# Affinity maturation in silico of a nanobody against a PPM-type phosphatase domain

The target is a PPM-type phosphatase domain-containing protein from the Patescibacteria group.

Target sequence: MIKTEEILIKAPRNKNTICDIFLYEPGNIEETSLGSLYMVAEITSDEDSLHIINLLSSIIKREYYSLPHRGPIESLEAGLKKANQTLSEIASQGNLNWLGKIHFICAAINKEKDLFLTQTGSAQAWLCREGQMVNITKKMVPPAAKPHPAKTFQSVVSGTIGPTDKIIFGTPAIFEFFSLPGLKQIFSLPKTTMIADQINKILREEKKLPTLGALLRYNVKMCKKFNILLEKQKREHWLSLLFFYTLKTICYKPI

Starting nanobody, numbered sequentially along the chain: QVQLVESGGGSVQAGGSLRLSCAASGQTLYISSMGWFRQAPGKEREGVAALNIFRGKTYYADSVKGRFTVSLDNAKNTVYLQMNSLKPEDTALYYCAATTKTPKGYLDPKDYKYWGQGTQVTVSA

Predicted starting complex, target first:
């Protein structure tokens, strides 16, 4: 079973900063091959520009699903072209206040677990695989690049997600808040459902949080409950050293 | 339950360097902060350096700033204290400490629940 956890902090002290998370699913059977869209975005600009991240998410989503027989990477590229065109038109009408101030990450993940991802700004995606943290977005942000109003989204990367992989998509502030060793420790927790709980616990202990957003995506194994209380009591007397228990969470292989 | 084992203590002449290590074992995934503390004979235990693991922030006593560096191994189970430009007044029993709760004072011994047995550092004039 696929599970997502949203982390969204809105700090009034971060003037003119909006952060949001967008999740889109296939609307019908024809769109199933295109999979789901996962977006995390932030903008810091004047009041007239704060809506831009919502506009971009809608434009990308609409174009991504518009031709269901088009492959995911071509569909994502088409959505990103429309997003760039829309931003260029906003600039041509005199609004450049958004330029260089958008942090946006968008990932498409299909049923076969193929990942197609783009980003702009300093938004990042990290994958945890077998206890190792890998920055999927590391090579997508060229150093010292000047922002251009027609070239907000410039590249797409692709790869494959394994069944135990965990992914975090986030705005810059969450990766400034948590250290890499700290994230690695959190993602190493013995139960994947505890990861979001630990992140939220650490955030709640901080009194002055910036505006930030993150989206966690991972598989949750469904657990078969072996609820034979009488058998447990007999077996625990003899077998407690061997069969724990386990106890209440023996997971089904998820589907 | 967390167990802490210090190593790397010893004797050195003034101006020398030592590197202390603290290996953590047990339920280490819940450790939020680790620190180094020291106690000279007849003195109170004092904080030397500490690290918040989740935030990656470091804290130093004024007496060691610029000379000592606390760091975390990539495996997150070992904390180091690099001690440079050592002085005779740095002579003490050095303890590693850890806690699972966010400290109110990162250099305050009262905020740390788990302690090692200590390693001696002796600095000769």
């Amino acid at each position: 079973m696929i599970k997502t956890e949203e982390i969204l902090i809105k700090a009034p002290r971060n003037k003119n900063t909006i952060c949001d998370i967008f999740l889109y699913e296939p609307g019908n059977i024809e769109e199933t091959s295109l999979g789901s869209l996962y977006m995390v975005a932030e903008i810091t600009s004047d009041e007239d520009s704060l809506h831009i991240i919502n506009l971009l998410s809608s434009i990308i989503k609409r174009e991504y699903y518009s031709l269901p027989h088009r492959g995911p990477i071509e569909s994502l590229e088409a959505g990103l072209k429309k997003a760039n065109q829309t931003l260029s038109e906003i600039a041509s009408q005199g609004n450049l206040n958004w330029l260089g101030k958008i942090h946006f990450i968008c990932a498409a993940i299909n049923k076969e677990k193929d990942l197609f991802l783009t980003q702009t700004g300093s938004a990042q995606a990290w994958l945890c695989r077998e206890g190792q943290m890998v920055n999927i977005t590391k090579k997508m942000v060229p150093p010292a690049a000047k922002p251009h109003p027609a070239k907000t989204f410039q590249s797409v990367v692709s790869g494959t997600i394994g069944p135990t992989d965990k992914i975090i998509f986030g705005t810059p502030a969450i990766f400034e808040f948590f250290s890499l060793p700290g994230l690695k420790q959190i993602f190493s927790l013995p139960k994947t459902t505890m990861i979001a709980d630990q992140i939220n616990k650490i955030l709640r202990e901080e009194k002055k949080l910036p505006t930030l957003g993150a989206l966690l995506r991972y598989n949750v194994k469904m657990c078969k409950k072996f609820n034979i209380l009488l058998e447990k009591q007999k077996r625990e007397h003899w077998l407690s050293l061997l069969f724990f228990y386990t106890l209440k969470t023996i997971c089904y292989k998820p589907i | 339950q967390v167990q802490l084992v210090e190593s790397g203590g010893g004797s050195v002449q003034a101006g020398g360097s030592l590197r202390l290590s603290c290996a953590a074992s047990g339920q280490t995934l819940y450790i939020s902060s680790m620190g180094w503390f020291r106690q000279a004979p007849g003195k109170e235990r004092e904080g030397v350096a500490a690290l918040n693991i989740f935030r990656g922030k470091t804290y130093y006593a004024d007496s060691v700033k610029g000379r000592f560096t606390v760091s975390l191994d990539n495996a997150k189970n070992t904390v180091y204290l690099q001690m440079n430009s050592l002085k005779p007044e740095d002579t003490a029993l050095y303890y590693c400490a850890a806690t699972t709760k966010t400290p109110k004072g990162y250099l305050d011994p009262k905020d740390y629940k788990y302690w090692g047995q200590g390693t001696q550092v002796t600095v000769s004039a």

Every structure, contact and outcome below is a model's prediction; none has been measured.

## 1. Y30L and S32Y

The first round makes two edits in CDR1 of the starting design, Y30L and S32Y. Y30 packs on the target's L189, in a loop, while S32 has no steady contact with the target. If the pair is engineered into this binder, the target is predicted to find it a tighter partner. L30 now packs on Q185, L189 and Q198, and Y32 hydrogen-bonds to Q198. In exchange, the backbone hydrogen bonds from T28 and L29 to Q185 disappear, as does the packing of L29 on Q185. The wider contact at positions 30 and 32 probably outweighs those losses, though the round cannot divide the credit between the edits. The double variant becomes the parent.

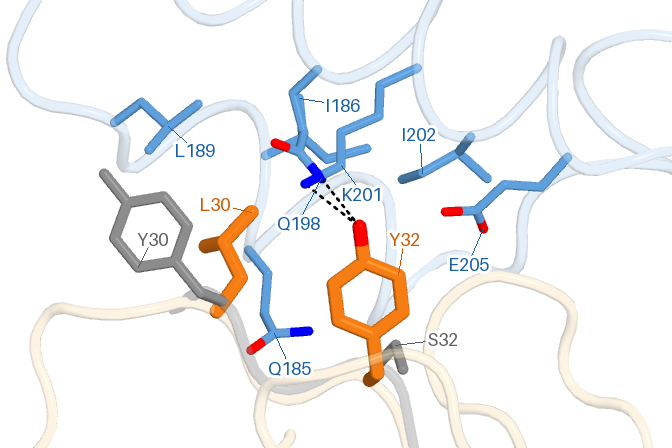
Y30L and S32Y beside target residues Q185, L189 and Q198, with the old side chains in gray, the new ones in orange and the target in blue. Throughout, dashed lines are the polar contacts of just the one model drawn; the text counts only contacts that most of the models share.

## 2. R55H and G56N

This round edits two neighbors in CDR2, R55H and G56N. In the parent, the side chain of R55 hydrogen-bonds to the backbone of the target's F177, packs on F177 and forms a salt bridge with E206. G56 only grazes S179. The model says the pair weakens the interface with the target. H55 still packs on F177 but loses both the hydrogen bond and the salt bridge, while N56 gains packing on S179. Away from the edits, L30 no longer packs on L189. A likely reason is that histidine, shorter than arginine and mostly uncharged at neutral pH, is a poorer match for the acidic E206. The parent stays as it was.

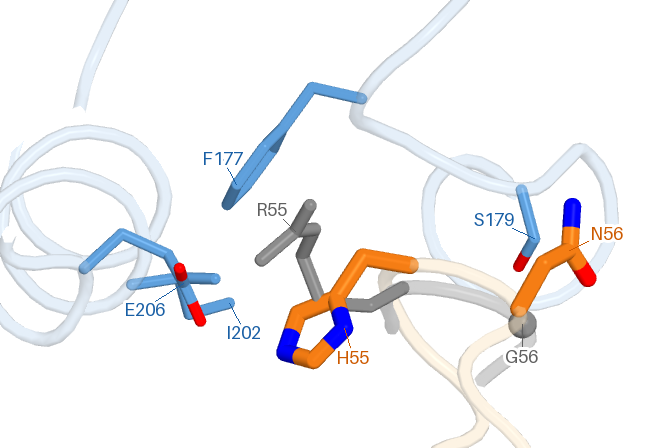
R55H and G56N beside target residues F177, S179 and E206.

## 3. I53T and P109E

Here the edits are I53T in CDR2 and P109E in CDR3. I53 makes a backbone hydrogen bond to S179 and packs its side chain on P181, at the target's helical surface. P109 has no steady contact. Against the running best, the double variant is predicted to lose heavily on affinity. T53 keeps the backbone bond and adds a hydrogen bond to Q185, but its packing on P181 is gone. E109 still touches nothing steadily. Nearby, F54 gains packing on F178 and Q185, while R55 loses its hydrogen bond to the backbone of F177. Threonine is smaller and more polar than isoleucine, which may explain the lost contact with P181, but a contribution from P109E cannot be excluded. The parent is retained.

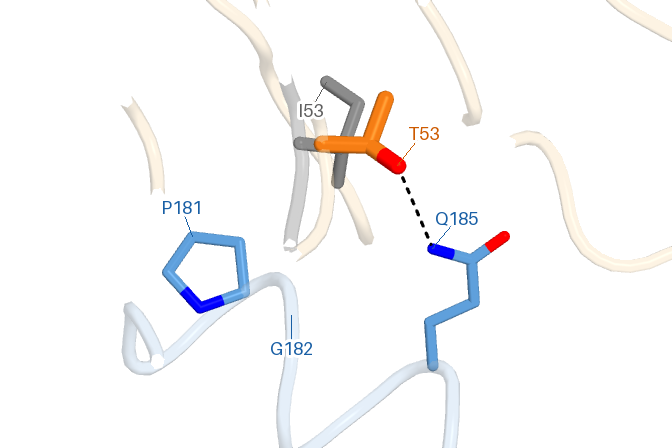
I53T beside target residues P181, G182 and Q185.

## 4. F54I

The single edit F54I falls at the center of CDR2. F54 makes two backbone hydrogen bonds to S179, one of them backbone to backbone, and its ring packs on G182, I186 and I202. If F54I is engineered into this binder, the model expects the target to find it a tighter partner. I54 keeps both bonds to S179 and packs on F178 and I202, giving up G182 and I186. L30 also loses its packing on L189. The contact list is no richer than before, so it does not explain the gain; it shows only that a smaller, still greasy side chain can hold this position. F54I is carried forward into the parent.

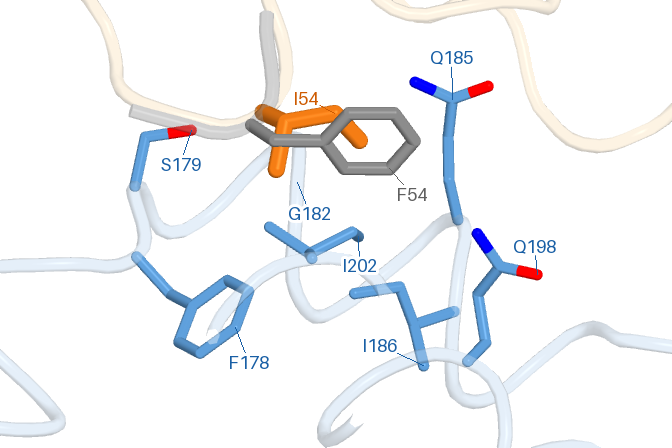
F54I beside target residues F178, S179, G182, I186 and I202.

## 5. I54V and G56R

Two CDR2 edits come together, I54V and G56R. In the new parent, I54 packs on F178 and I202 and makes two backbone hydrogen bonds to S179, while G56 only grazes S179. The model says this pair greatly weakens the interface with the target. V54 keeps its packing and the backbone-to-backbone bond, but the other bond to S179 is lost. R56 packs on S179 and hydrogen-bonds to the backbone of F175. At the same time, I53 loses its packing on P181. The new contacts of R56 evidently do not compensate in the prediction, though the round cannot say which edit does the damage. The parent is unchanged.

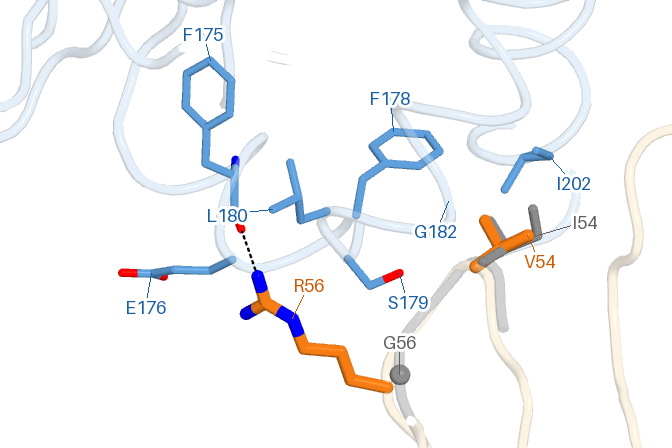
I54V and G56R beside target residues F175, F178, S179 and I202.

## 6. R55S

R55S returns to position 55, this time alone. R55 still packs on F177, hydrogen-bonds to its backbone and forms a salt bridge with E206. Against the running best, the R55S variant is predicted to lose on affinity. S55 makes only slight contact with F177 and S179, and both the hydrogen bond and the salt bridge are gone. I53 gains a backbone-to-backbone hydrogen bond with G182, while L30 loses its packing on Q185. The probable reason is charge: serine is short and neutral, and cannot pair with E206 as arginine does. Because the edit stands alone, the loss can be assigned to position 55. The parent stays in place.

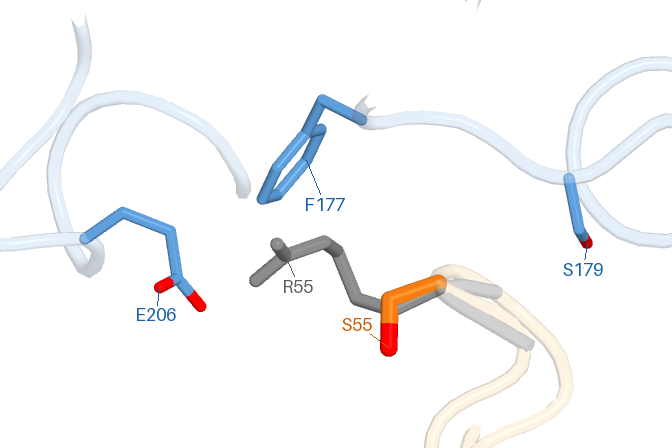
R55S beside target residues F177, S179 and E206.

## 7. I31D

I31D is a single edit in CDR1. I31 has one listed contact, a backbone hydrogen bond to Q185 on a target helix. If I31D is engineered into this binder, the target is predicted to find it a much looser partner. The model no longer settles on a reliable placement for D31, so no new contacts can be described. The parent's only listed contact comes from the backbone, yet changing the side chain is costly. This suggests that position 31 needs a greasy residue and tolerates a negative charge poorly. The parent is kept.

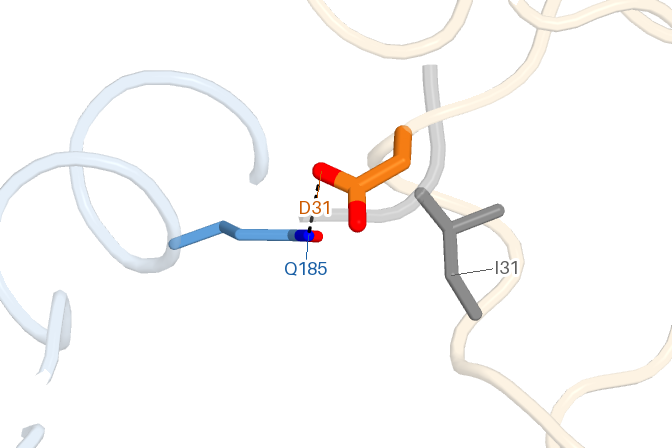
I31D beside target residue Q185.

## 8. G56F

G56F tests position 56 of CDR2 by itself. G56 has no more than a glancing contact with S179, in a target loop. The model says G56F weakens the interface with the target. F56 does pack on S179, and no other contact is reported to change. The contacts therefore do not explain the result; they show only that added bulk and packing here bring no predicted benefit. The parent is again retained.

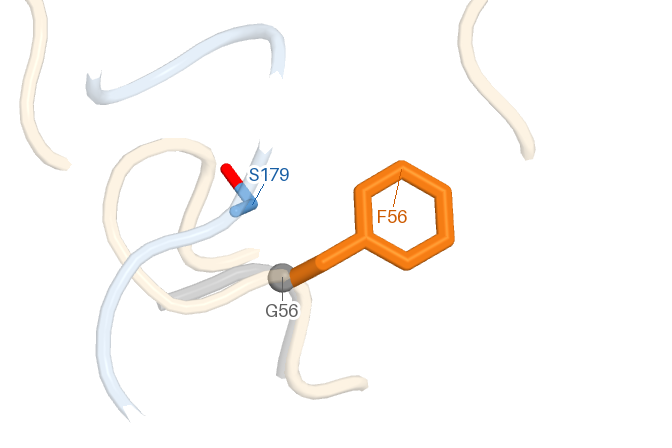
G56F beside target residue S179.

## 9. I31V and T102S

This round pairs I31V in CDR1 with T102S in CDR3. I31 makes its backbone hydrogen bond to Q185, and T102 hydrogen-bonds to E205, an acidic residue on a target helix. Against the running best, the double variant is predicted to tie on affinity. V31 keeps the bond to Q185, whereas S102 is left with only a slight contact with E205. Valine is slightly smaller than isoleucine but equally nonpolar, which may be why position 31 accepts it. The lost hydrogen bond at position 102 has no visible cost in this pairing. With no gain to carry forward, the parent remains.

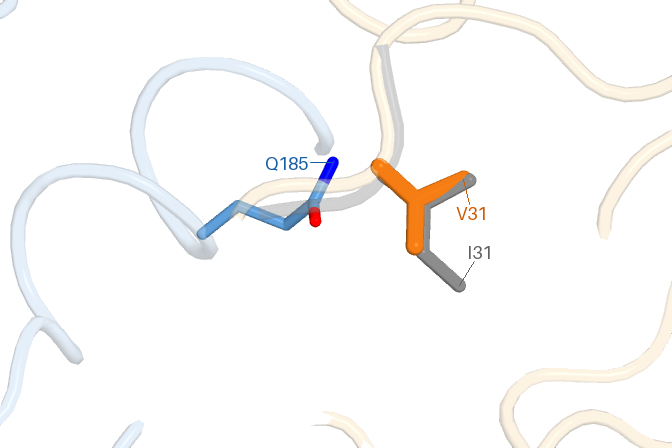
I31V beside target residue Q185.

## 10. L29N and I31V

I31V appears again, now with its CDR1 neighbor L29N. L29 touches Q185 only lightly, and I31 holds its backbone hydrogen bond to the same residue. If both edits are engineered into this binder, the model expects the target to find it a far looser partner. N29 gains a backbone hydrogen bond to Q185, and V31 keeps its own. Elsewhere, L30 loses its packing on Q185 and I53 its packing on P181. Since I31V was part of an even result in the previous round, suspicion falls on L29N, where a polar side chain replaces a greasy one. That remains an inference, because L29N is not tested alone. The parent stands.

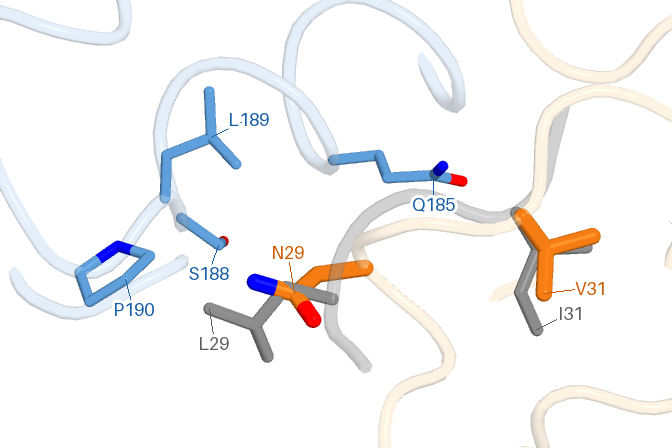
L29N and I31V beside target residues Q185, S188, L189 and P190.

## 11. L29N and I54F

L29N is now combined with I54F, which restores the phenylalanine of the starting design. L29 makes its light contact with Q185, while I54 packs on F178 and I202 and holds two backbone hydrogen bonds to S179. The model says this pair greatly weakens the interface with the target. Neither N29 nor F54 is placed with confidence, so the new contacts cannot be read. The outcome is consistent with a preference for a nonpolar residue at 29 and a smaller one than phenylalanine at 54, but the two effects cannot be separated here. The parent does not change.

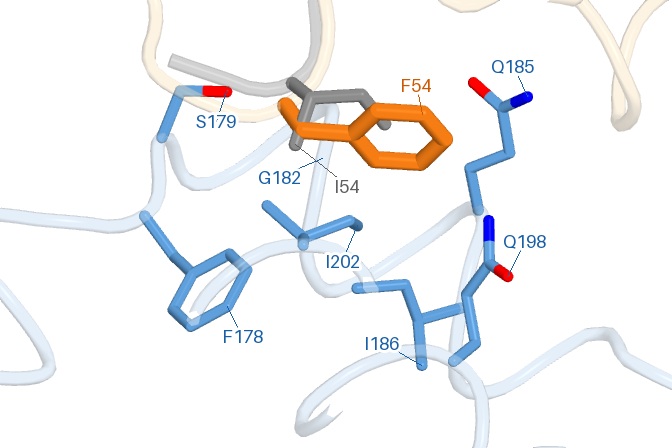
I54F beside target residues F178, S179, G182, I186 and I202.

## 12. L29V, L30I, S33A and T102N

Four edits arrive together: L29V, L30I and S33A in CDR1, and T102N in CDR3. L29 touches Q185 lightly, L30 packs on Q185, I186 and Q198, S33 has no steady contact, and T102 hydrogen-bonds to E205. Against the running best, the fourfold variant is predicted to win on affinity. I30 keeps all three of its neighbors and adds L189. V29 still only brushes Q185, A33 touches nothing steadily, and N102 loses the hydrogen bond, keeping a slight contact with E205. The broader nonpolar contact of I30 may contribute, but no single edit can claim the gain. All four pass into the parent.

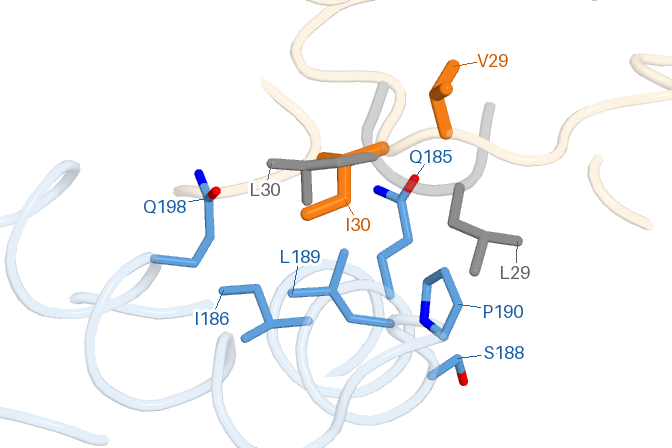
L30I and L29V beside target residues Q185, I186, L189 and Q198.

## 13. I30T, I31P, R55K and N102H

This round changes all three CDRs, with I30T and I31P in CDR1, R55K in CDR2 and N102H in CDR3. I30 packs on Q185, I186, L189 and Q198; I31 makes a backbone hydrogen bond to Q185; R55 binds F177 and E206 as before; N102 only grazes E205. If the four are engineered into this binder, the target is predicted to find it a much looser partner. None of the new residues has a reliable placement. Threonine is smaller and more polar than isoleucine, so weaker packing at position 30 is one plausible cause among several. The parent is kept.

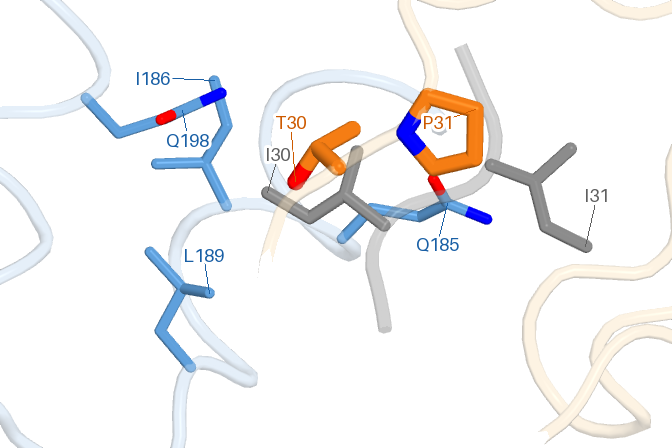
I30T and I31P beside target residues Q185, I186, L189 and Q198.

## 14. V29F, I30Y, I54F and N102D

The edits are V29F and I30Y in CDR1, I54F in CDR2 and N102D in CDR3. V29 and N102 make slight contacts, with Q185 and E205 respectively. I30 packs on Q185, I186, L189 and Q198, and I54 packs on F178 and I202 while holding its two backbone bonds to S179. The model says this combination greatly weakens the interface with the target. Again, none of the new residues is placed with confidence. D102 would bring a negative charge near the acidic E205, a plausible source of repulsion, but the three added aromatic rings may matter as much. The parent remains the one from round twelve.

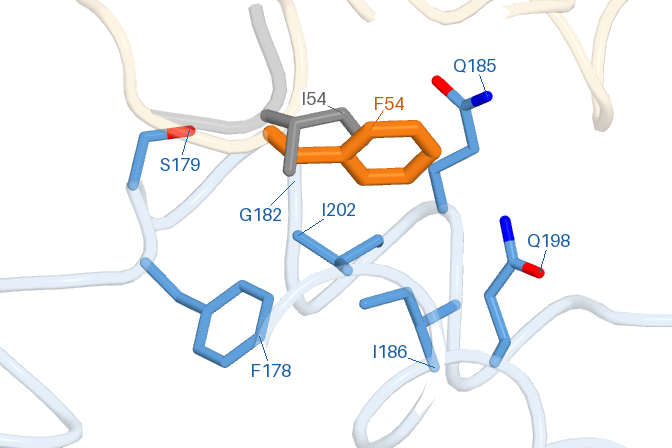
I54F beside target residues F178, S179, G182, I186 and I202.

## 15. The final design and what the target favors

The best design overall is the round-twelve variant, which is predicted to be far better than the starting nanobody.

Final sequence: QVQLVESGGGSVQAGGSLRLSCAASGQTVIIYAMGWFRQAPGKEREGVAALNIIRGKTYYADSVKGRFTVSLDNAKNTVYLQMNSLKPEDTALYYCAATTKNPKGYLDPKDYKYWGQGTQVTVSA

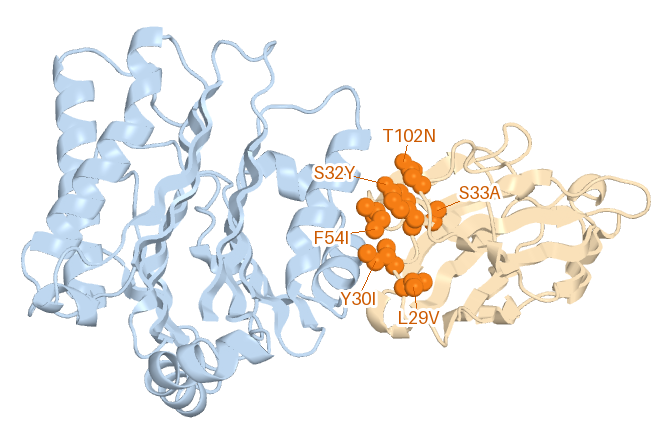
The whole final complex, with the target in pale blue, the binder in pale orange and the side chains that differ from the start as orange spheres.

The predictions favor a binder that sets a nonpolar surface from CDR1 and CDR2 against the target's helices and adjoining loops, with one positive charge at the edge.

In CDR1, position 30 carries much of the contact, packing on Q185, I186, L189 and Q198. Leucine and then isoleucine appear in the improved designs, each alongside other edits, while threonine and tyrosine appear in combinations that fail badly. Position 31 favors isoleucine, with valine apparently tolerated; aspartate alone is very costly. Position 29 seems to prefer a modest nonpolar residue, since asparagine features in two large losses, though never by itself. Tyrosine at 32 entered with an improvement and packs on I202 in the final model.

In CDR2, I53 suits P181, and I54 suits F178 and I202 while its backbone holds S179. Replacing phenylalanine with isoleucine at 54 is a clear predicted gain on its own. R55 is best left alone: it pairs with E206 and grips F177, and serine in its place is predicted to weaken binding. Histidine and lysine also appear only in losing combinations. Position 56 is best kept as glycine, since phenylalanine alone is worse and neither asparagine nor arginine appears in a winning round, despite their added contacts.

Position 102 in CDR3 is less certain. Its hydrogen bond to E205 seems dispensable, but an acidic residue there is a doubtful choice. Overall, the predictions advise against placing polar or charged side chains in the nonpolar patch, and against judging an edit by its number of new contacts alone.